# Tuning a minibinder against an Imm33-like domain

The target is a bacterial Imm33-like domain-containing protein. Its site is a set of strands bearing aromatic side chains, bordered by acidic loops.

Target: MDWNFVTQEQKAKCQALGSEFWPIELDQKIGISSNVKDGIVPINGLRHLPEADTTGWYIWAGEEMDTSDDFFLPLHVKHLGNWNSEVLKFLALPPGWRFLKAGDYEDVWFDGSLLT

Starting 83-residue minibinder: RVDYEELKSLSLEELKSSLRELAREINEEAGERVLSPAPADDPEGLEQLRLSFSSIMQAAELQGAIERAGRKFASGLGWVDAQ

A model of the two together, with the target as the first chain:
Amino acid sequence: MDWNFVTQEQKAKCQALGSEFWPIELDQKIGISSNVKDGIVPINGLRHLPEADTTGWYIWAGEEMDTSDDFFLPLHVKHLGNWNSEVLKFLALPPGWRFLKAGDYEDVWFDGSLLT
Amino acid sequence: RVDYEELKSLSLEELKSSLRELAREINEEAGERVLSPAPADDPEGLEQLRLSFSSIMQAAELQGAIERAGRKFASGLGWVDAQ
């Protein structure tokens, strides 16, 4: 995975949306549901304030819900491209941002309720 | 509360308005959403809007799981992906 290219895509996304640039580091963690590897659409993500070595990102796939304590697994950023590479461009958006990706369709927005 | 069956009877502009209203009902402090490409007035565009409605509901339902996961991951209890 070429993380220099990913970073440039992330900067472009932030510029297009008029947001600040909040980069993530390869050794930080995201919360992610295991079915993201399965090619299931849509992919959703949202960003809370980062704490410790977490990015604040939580990413899940599909529309079936599982609210169990192990729904979100910790994954280092450096491995995310092996799970799904299509959403990497969103991951430098600031806390409060959310996305939905379904093929070419993207729905991206700021949700201030995430910051409370 | 927006019923998905009622959504099928609405025009594209009415559907976009209903999406904004649903977000307000669940205390989502979202500004105007950017949909790219803009959904067309056809079955594919209606499905795209339906997915956007579903996204709002999922985040509300997952809030507890997200908060618990965040505390667990931030605690440094040796939670690392073995990858």

The binder lays its fourth helix across the site, while its third meets the strand around target Asp107. Every binding verdict here is computed from predicted structures, with nothing measured. Residues are the binder's unless labelled as the target's.

## Ser55 to Asp, Ala59 to Gln

The model says this pair greatly weakens the interface. Ser55 hydrogen-bonds to target Asn44 and Arg98, and Ala59 grazes target Trp60. The candidate cannot be placed reliably, perhaps because larger side chains crowd this stretch of helix.

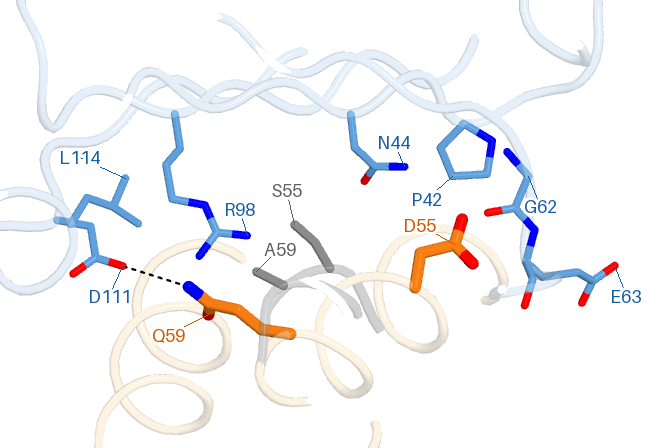
Ser55 to Asp and Ala59 to Gln near target Asn44 and Arg98, with old side chains gray, new ones orange and target residues blue. These views use one predicted model apiece and draw its polar contacts as dashes; the text follows the consensus of the predictions, so the two can differ.

## Gly70 to Ile, Phe73 to Lys

If these swaps go ahead, the working design is predicted to remain much the better binder. Gly70's backbone bonds to target Tyr58, and Phe73 rests against target Tyr58, Phe72 and Pro74. No convincing complex emerges; added bulk or the lost ring could be responsible.

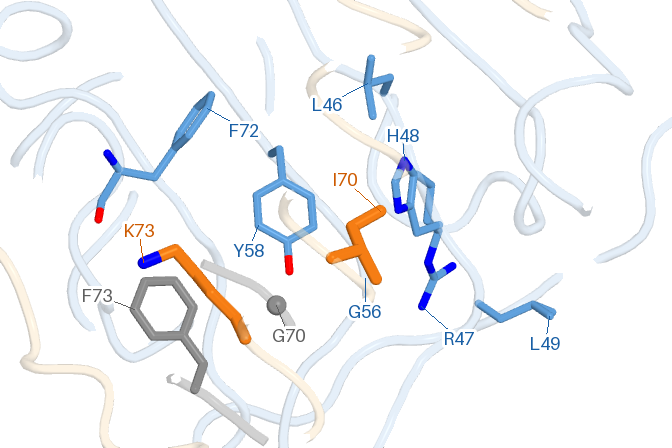
Gly70 to Ile and Phe73 to Lys, overlaid on the earlier pose near target Tyr58 and Phe72.

## Leu62 to Tyr, Gly70 to Met

Carrying these swaps, the candidate is expected to bind far worse. Leu62 nestles among target Trp60, Met65, Phe71 and Phe72. The new arrangement is uncertain, but tyrosine may overfill that hydrophobic patch, and position 70 again gains bulk.

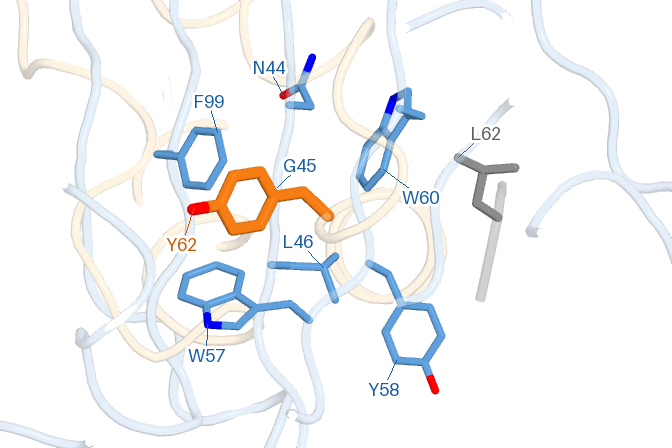
Leu62 to Tyr, overlaid on the earlier pose near target Tyr58 and Trp60.

## Lys72 to Arg, Phe73 to His

The prediction reads as probably a better binder. His73 keeps the packing against target Phe72, Leu73 and Pro74 and adds a hydrogen bond to that phenylalanine's backbone, while contacts with target Lys29, Gly31 and Tyr58 drop away. Arg72, like the lysine, only brushes target Asp69. A ring that also hydrogen-bonds plausibly explains the gain, and both swaps enter the working design.

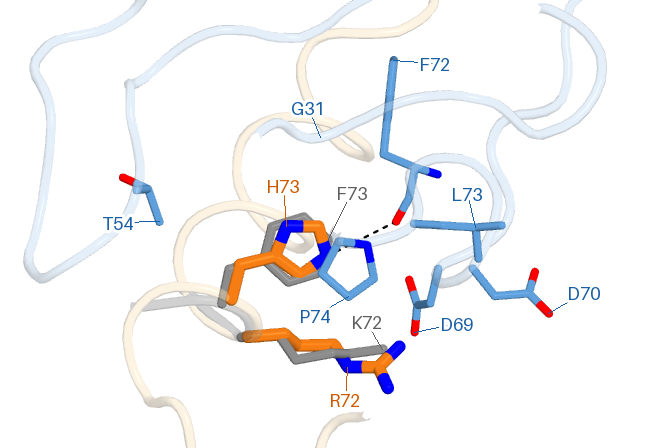
Lys72 to Arg and Phe73 to His beside target Asp69, Phe72 and Pro74.

## Val34 to Leu, Ile56 to Val, Glu61 to Phe, Ala74 to Gly

For predicted binding, this set is strongly detrimental. Val34 touches target Leu17 and pairs backbones with target Val108, Ala74 meets target Glu51, and the other two hardly engage. Without a dependable new structure the cause is unclear, though glycine could loosen the helix.

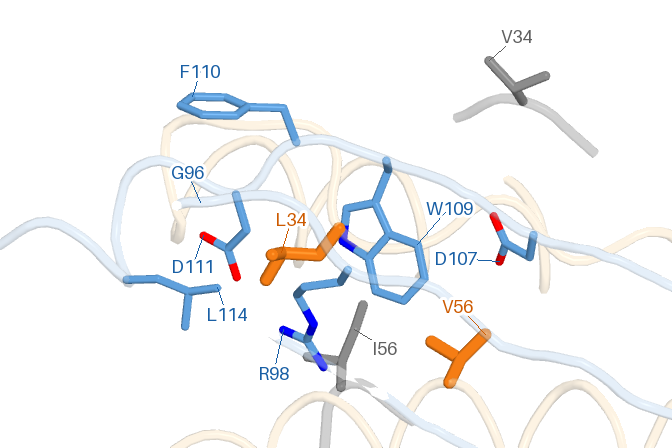
Val34 to Leu and Ile56 to Val, overlaid on the earlier pose near target Arg98 and Trp109.

## Arg50 to Tyr, Leu51 to Met, Glu61 to Ile, Ala74 to His

The model finds a much weaker interface. Arg50 forms a salt bridge with target Glu63, while Leu51 and Ala74 lean on target Pro42 and Glu51 respectively; Glu61 is peripheral. The candidate's position is unresolved, but tyrosine cannot supply that charge pairing.

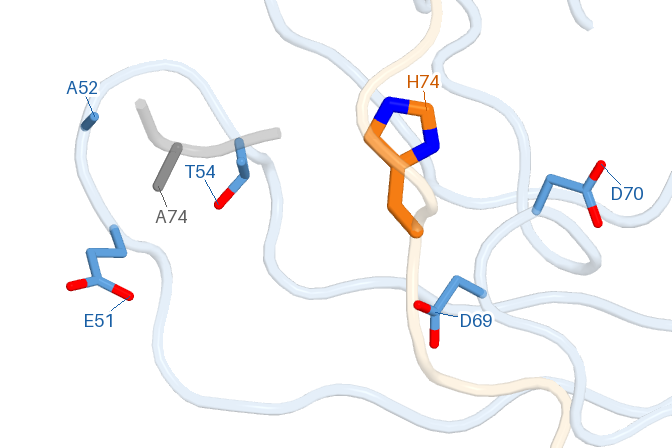
Ala74 to His, overlaid on the earlier pose near target Glu51 and Thr54.

## Pro37 to Gln, Met57 to Leu

With these swaps, the candidate is predicted to outperform the working design. Pro37 lies against target Tyr105, whereas Gln37 hydrogen-bonds to target Asp107; position 57 makes no lasting contact either way. Val34 loses its target contacts, but Asn27 and Ser55 gain bonds to target Asp111 and Arg98 respectively. Removing proline may let the third helix resettle. Both swaps are kept.

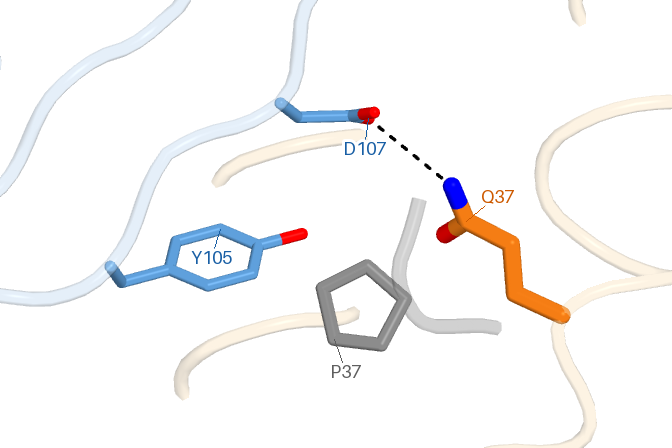
Pro37 to Gln near target Tyr105 and Asp107, with the old binder overlaid on the new pose.

## Tyr4 to Glu, Ser52 to Gln, Ile66 to Arg, Ala82 to Leu

This candidate is expected to bind far worse. Tyr4, Ser52 and Ala82 contact target Met65, Tyr105 and Pro74 respectively, and Ile66 sits among target Leu46, His48, Tyr58 and Phe72. Burying arginine there looks costly, although no trustworthy complex is available to confirm it.

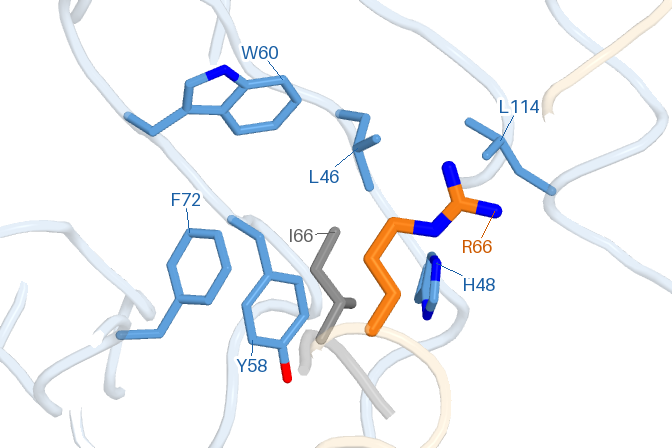
Ile66 to Arg, overlaid on the earlier pose near target Leu46, Tyr58 and Phe72.

## Lys8 to Glu, Gln48 to Glu, Gln58 to Lys, Ile66 to Ala

The computed verdict is probably a much worse binder. Gln58 hydrogen-bonds to target Asn44 and Trp60, Gln48 meets target Tyr105, and Lys8 skims target Glu63. Docking becomes uncertain. Lysine cannot accept hydrogen bonds as glutamine does, and alanine would likely underfill Ile66's pocket.

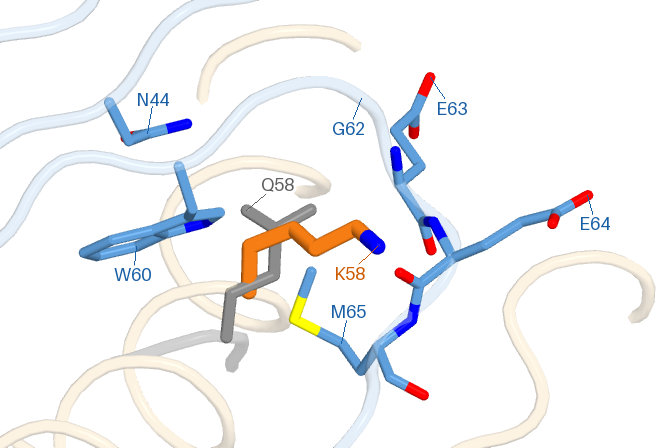
Gln58 to Lys, overlaid on the earlier pose near target Asn44 and Trp60.

## Tyr4 to Met, Arg33 to Glu

For modelled binding, this pair is very harmful. Glu33 still lies against target Trp109 but forfeits arginine's salt bridge to target Asp107. Met4 loses tyrosine's packing with target Met65, and Leu62 slips off target Phe72. The charge reversal is a likely contributor.

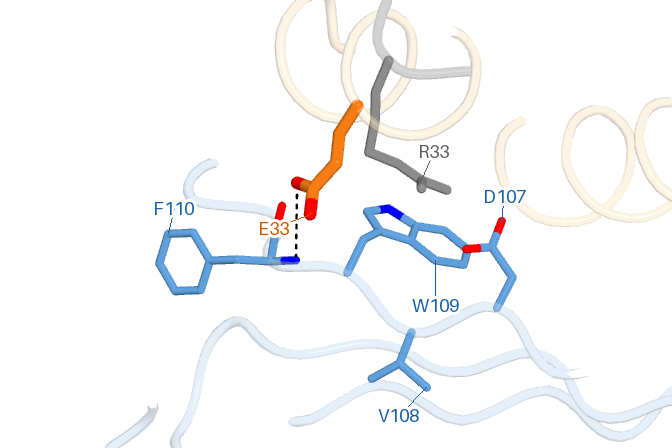
Arg33 to Glu beside target Asp107 and Trp109.

## Ser55 to Asp, His73 to Asp, Ala74 to Arg, Ala82 to Leu

The model says these swaps severely weaken the interface, and it settles on no clear placement. They replace Ser55's bonding hydroxyl and His73's ring, and enlarge alanines touching target Glu51 and Trp83. Asp55 again accompanies a large loss despite nearby target Arg98, though it is never tested alone.

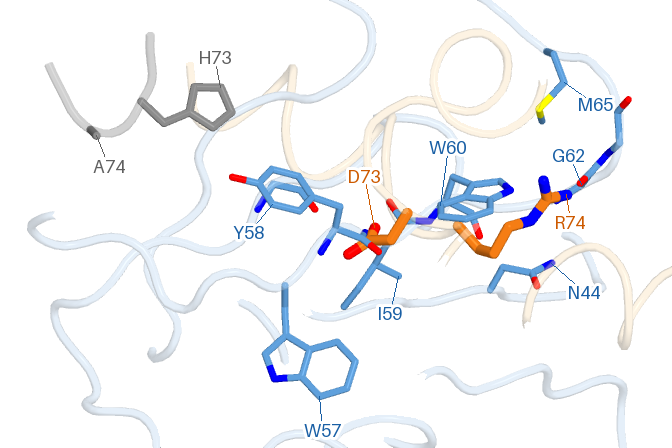
His73 to Asp and Ala74 to Arg, overlaid on the earlier pose with target Gly31, Tyr58 and Trp60.

## Gln58 to Met, Ile66 to Phe, Arg72 to Met, Asp81 to Ile

If these go in, the working design is predicted to stay ahead. Phe66 adds contact with target Trp60, and Ile81 trades a hydrogen bond to target His76 for packing and a backbone bond. Met58 loses the hydrogen bonds to target Asn44 and Trp60, and Met72 loses the salt bridge Arg72 now makes with target Asp69. Extra packing apparently fails to repay the polar losses.

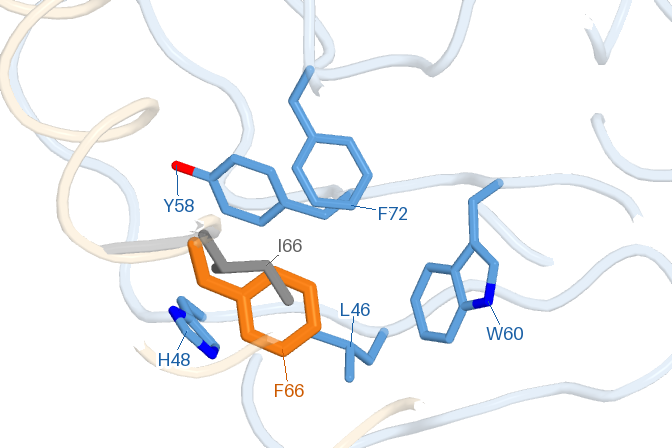
Ile66 to Phe among target Leu46, His48, Tyr58, Trp60 and Phe72.

## Leu12 to Tyr, Ser18 to Ala, Ile56 to Leu, Val80 to Thr

Carrying these, the candidate is predicted to bind better. Positions 12 and 18 have no steady target contact, Leu56 grazes target Arg98 as isoleucine does, and Thr80 gives up a faint touch on target Pro74. Tyr4 and Leu51 gain packing with target Glu63 and Tyr105 respectively, while Ser52 and Gln58 lose hydrogen bonding. These contacts do not readily explain the gain. All four swaps join the working design.

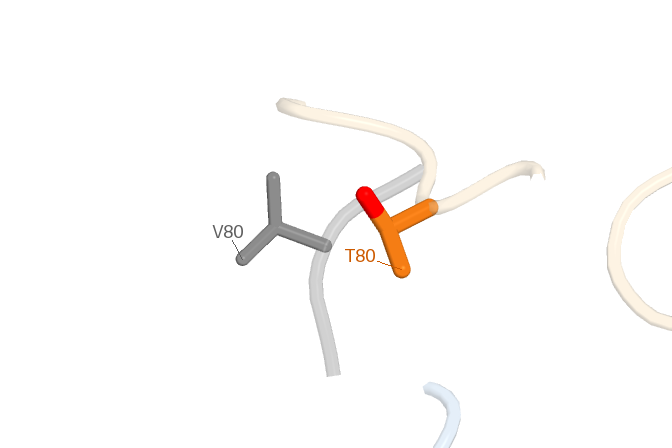
Val80 to Thr, with no target residue near enough to draw.

## Tyr4 to Glu, Asn27 to Tyr, Ser52 to Leu, His73 to Asn

This is probably a far worse binder, by the model's reckoning. Glu4 abandons target Glu63 and Met65, Tyr27 loses the bonds to target Asp111 and Ser113, and Asn73 leaves histidine's patch for target Thr54. Leu52 reaches target Trp109, possibly displacing Arg33, which loses its hold on target Trp109 and Asp107.

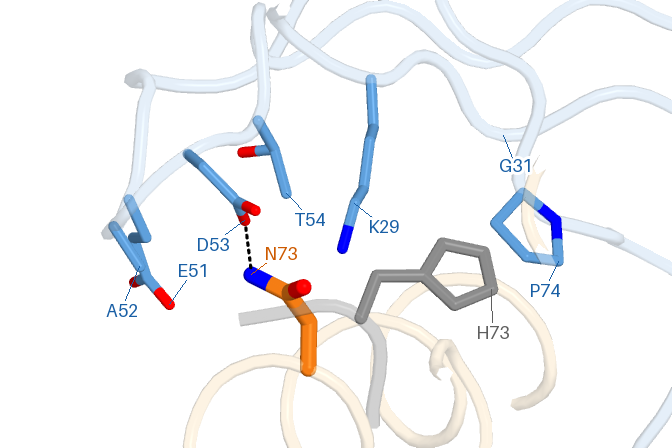
His73 to Asn near target Lys29, Thr54 and Pro74.

## Arg33 to Gly, Ile66 to Met

For predicted binding, this pair is highly detrimental. Met66 keeps isoleucine's neighbours and adds target Trp60, but Gly33 loses target Asp107 and Trp109, and the bonds from Asn27 to target Asp111 and Gln37 to target Asp107 disappear. This again points toward Arg33 as an anchor.

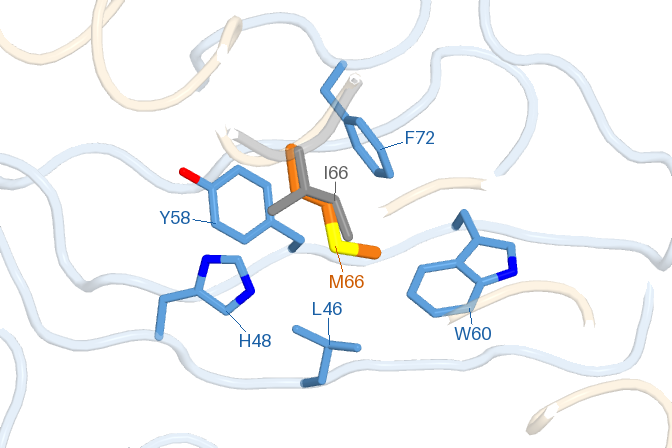
Ile66 to Met among target Leu46, Tyr58, Trp60 and Phe72.

## Gly45 to Ser, His73 to Phe

The model says the interface weakens. Phe73 regains packing with target Gly31 and Tyr58 but lacks histidine's bond to the target Phe72 backbone. That fits a preference for histidine, although Ser45, which like glycine makes no steady contact, could act indirectly.

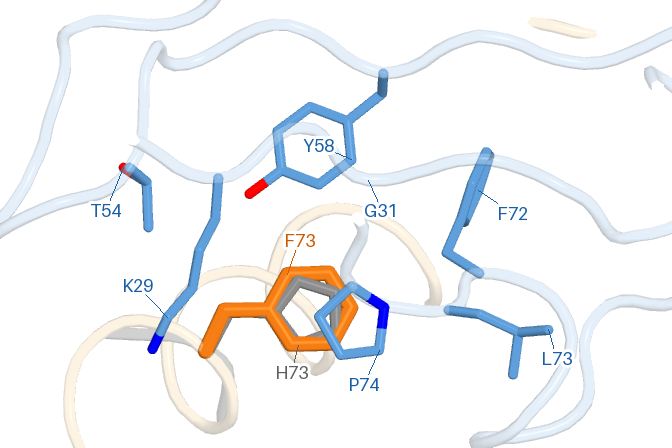
His73 to Phe beside target Gly31, Tyr58 and Phe72.

## Asn27 to Asp, Gly45 to Ser

Against this pair, the working design is expected to remain the better binder. Asn27 hydrogen-bonds to target Asp111 and Ser113, whereas Asp27 puts a negative charge beside target Asp111. Repulsion is plausible, but Ser45 may share the blame: both candidates carrying it lose Leu51's contact with target Tyr105.

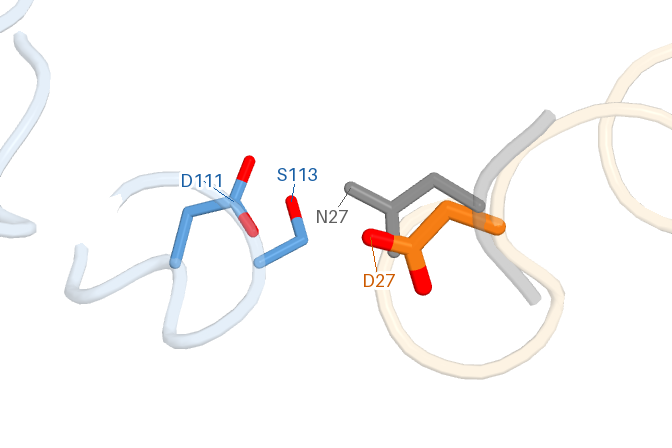
Asn27 to Asp near target Asp111 and Ser113.

## The resulting design and the target's preferences

The best design carries Leu12 to Tyr, Ser18 to Ala, Pro37 to Gln, Ile56 to Leu, Met57 to Leu, Lys72 to Arg, Phe73 to His and Val80 to Thr. It is predicted to bind far better than the start, with a confidently modelled interface.

Final sequence: RVDYEELKSLSYEELKSALRELAREINEEAGERVLSQAPADDPEGLEQLRLSFSSLLQAAELQGAIERAGRRHASGLGWTDAQ

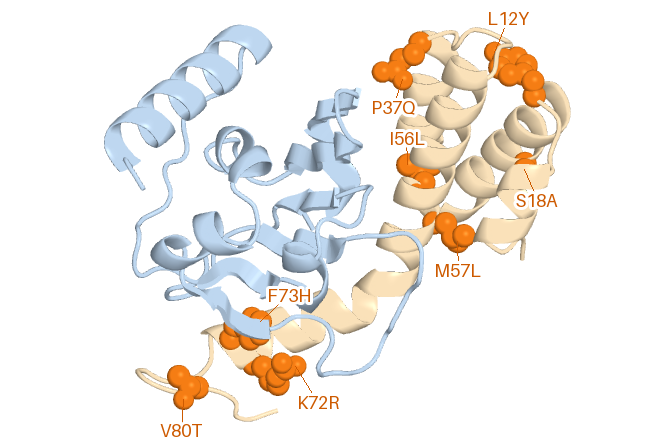
The final complex, with the target pale blue, the binder pale orange and changed side chains as orange spheres.

The predictions favor a hydrophobic centre on the fourth helix, with Leu62 and Ile66 against target Tyr58, Trp60 and Phe72. Beside it, they favor hydrogen-bonding side chains: small Ser55 at target Asn44 and Arg98, Gln58 at target Trp60, and the His73 ring at the target Phe72 backbone. The acidic rim suits arginines and neutral amides, with Arg33 and Gln37 at target Asp107, Arg50 at target Glu63, Arg68 and Arg72 at target Asp69, and Asn27 at target Asp111.

Because the swaps come in groups, individual blame remains an inference. Still, the predictions argue against acids at binder positions 27, 33 and 55, bulk at 70, charge in the hydrophobic centre, and trading polar bonds for extra packing.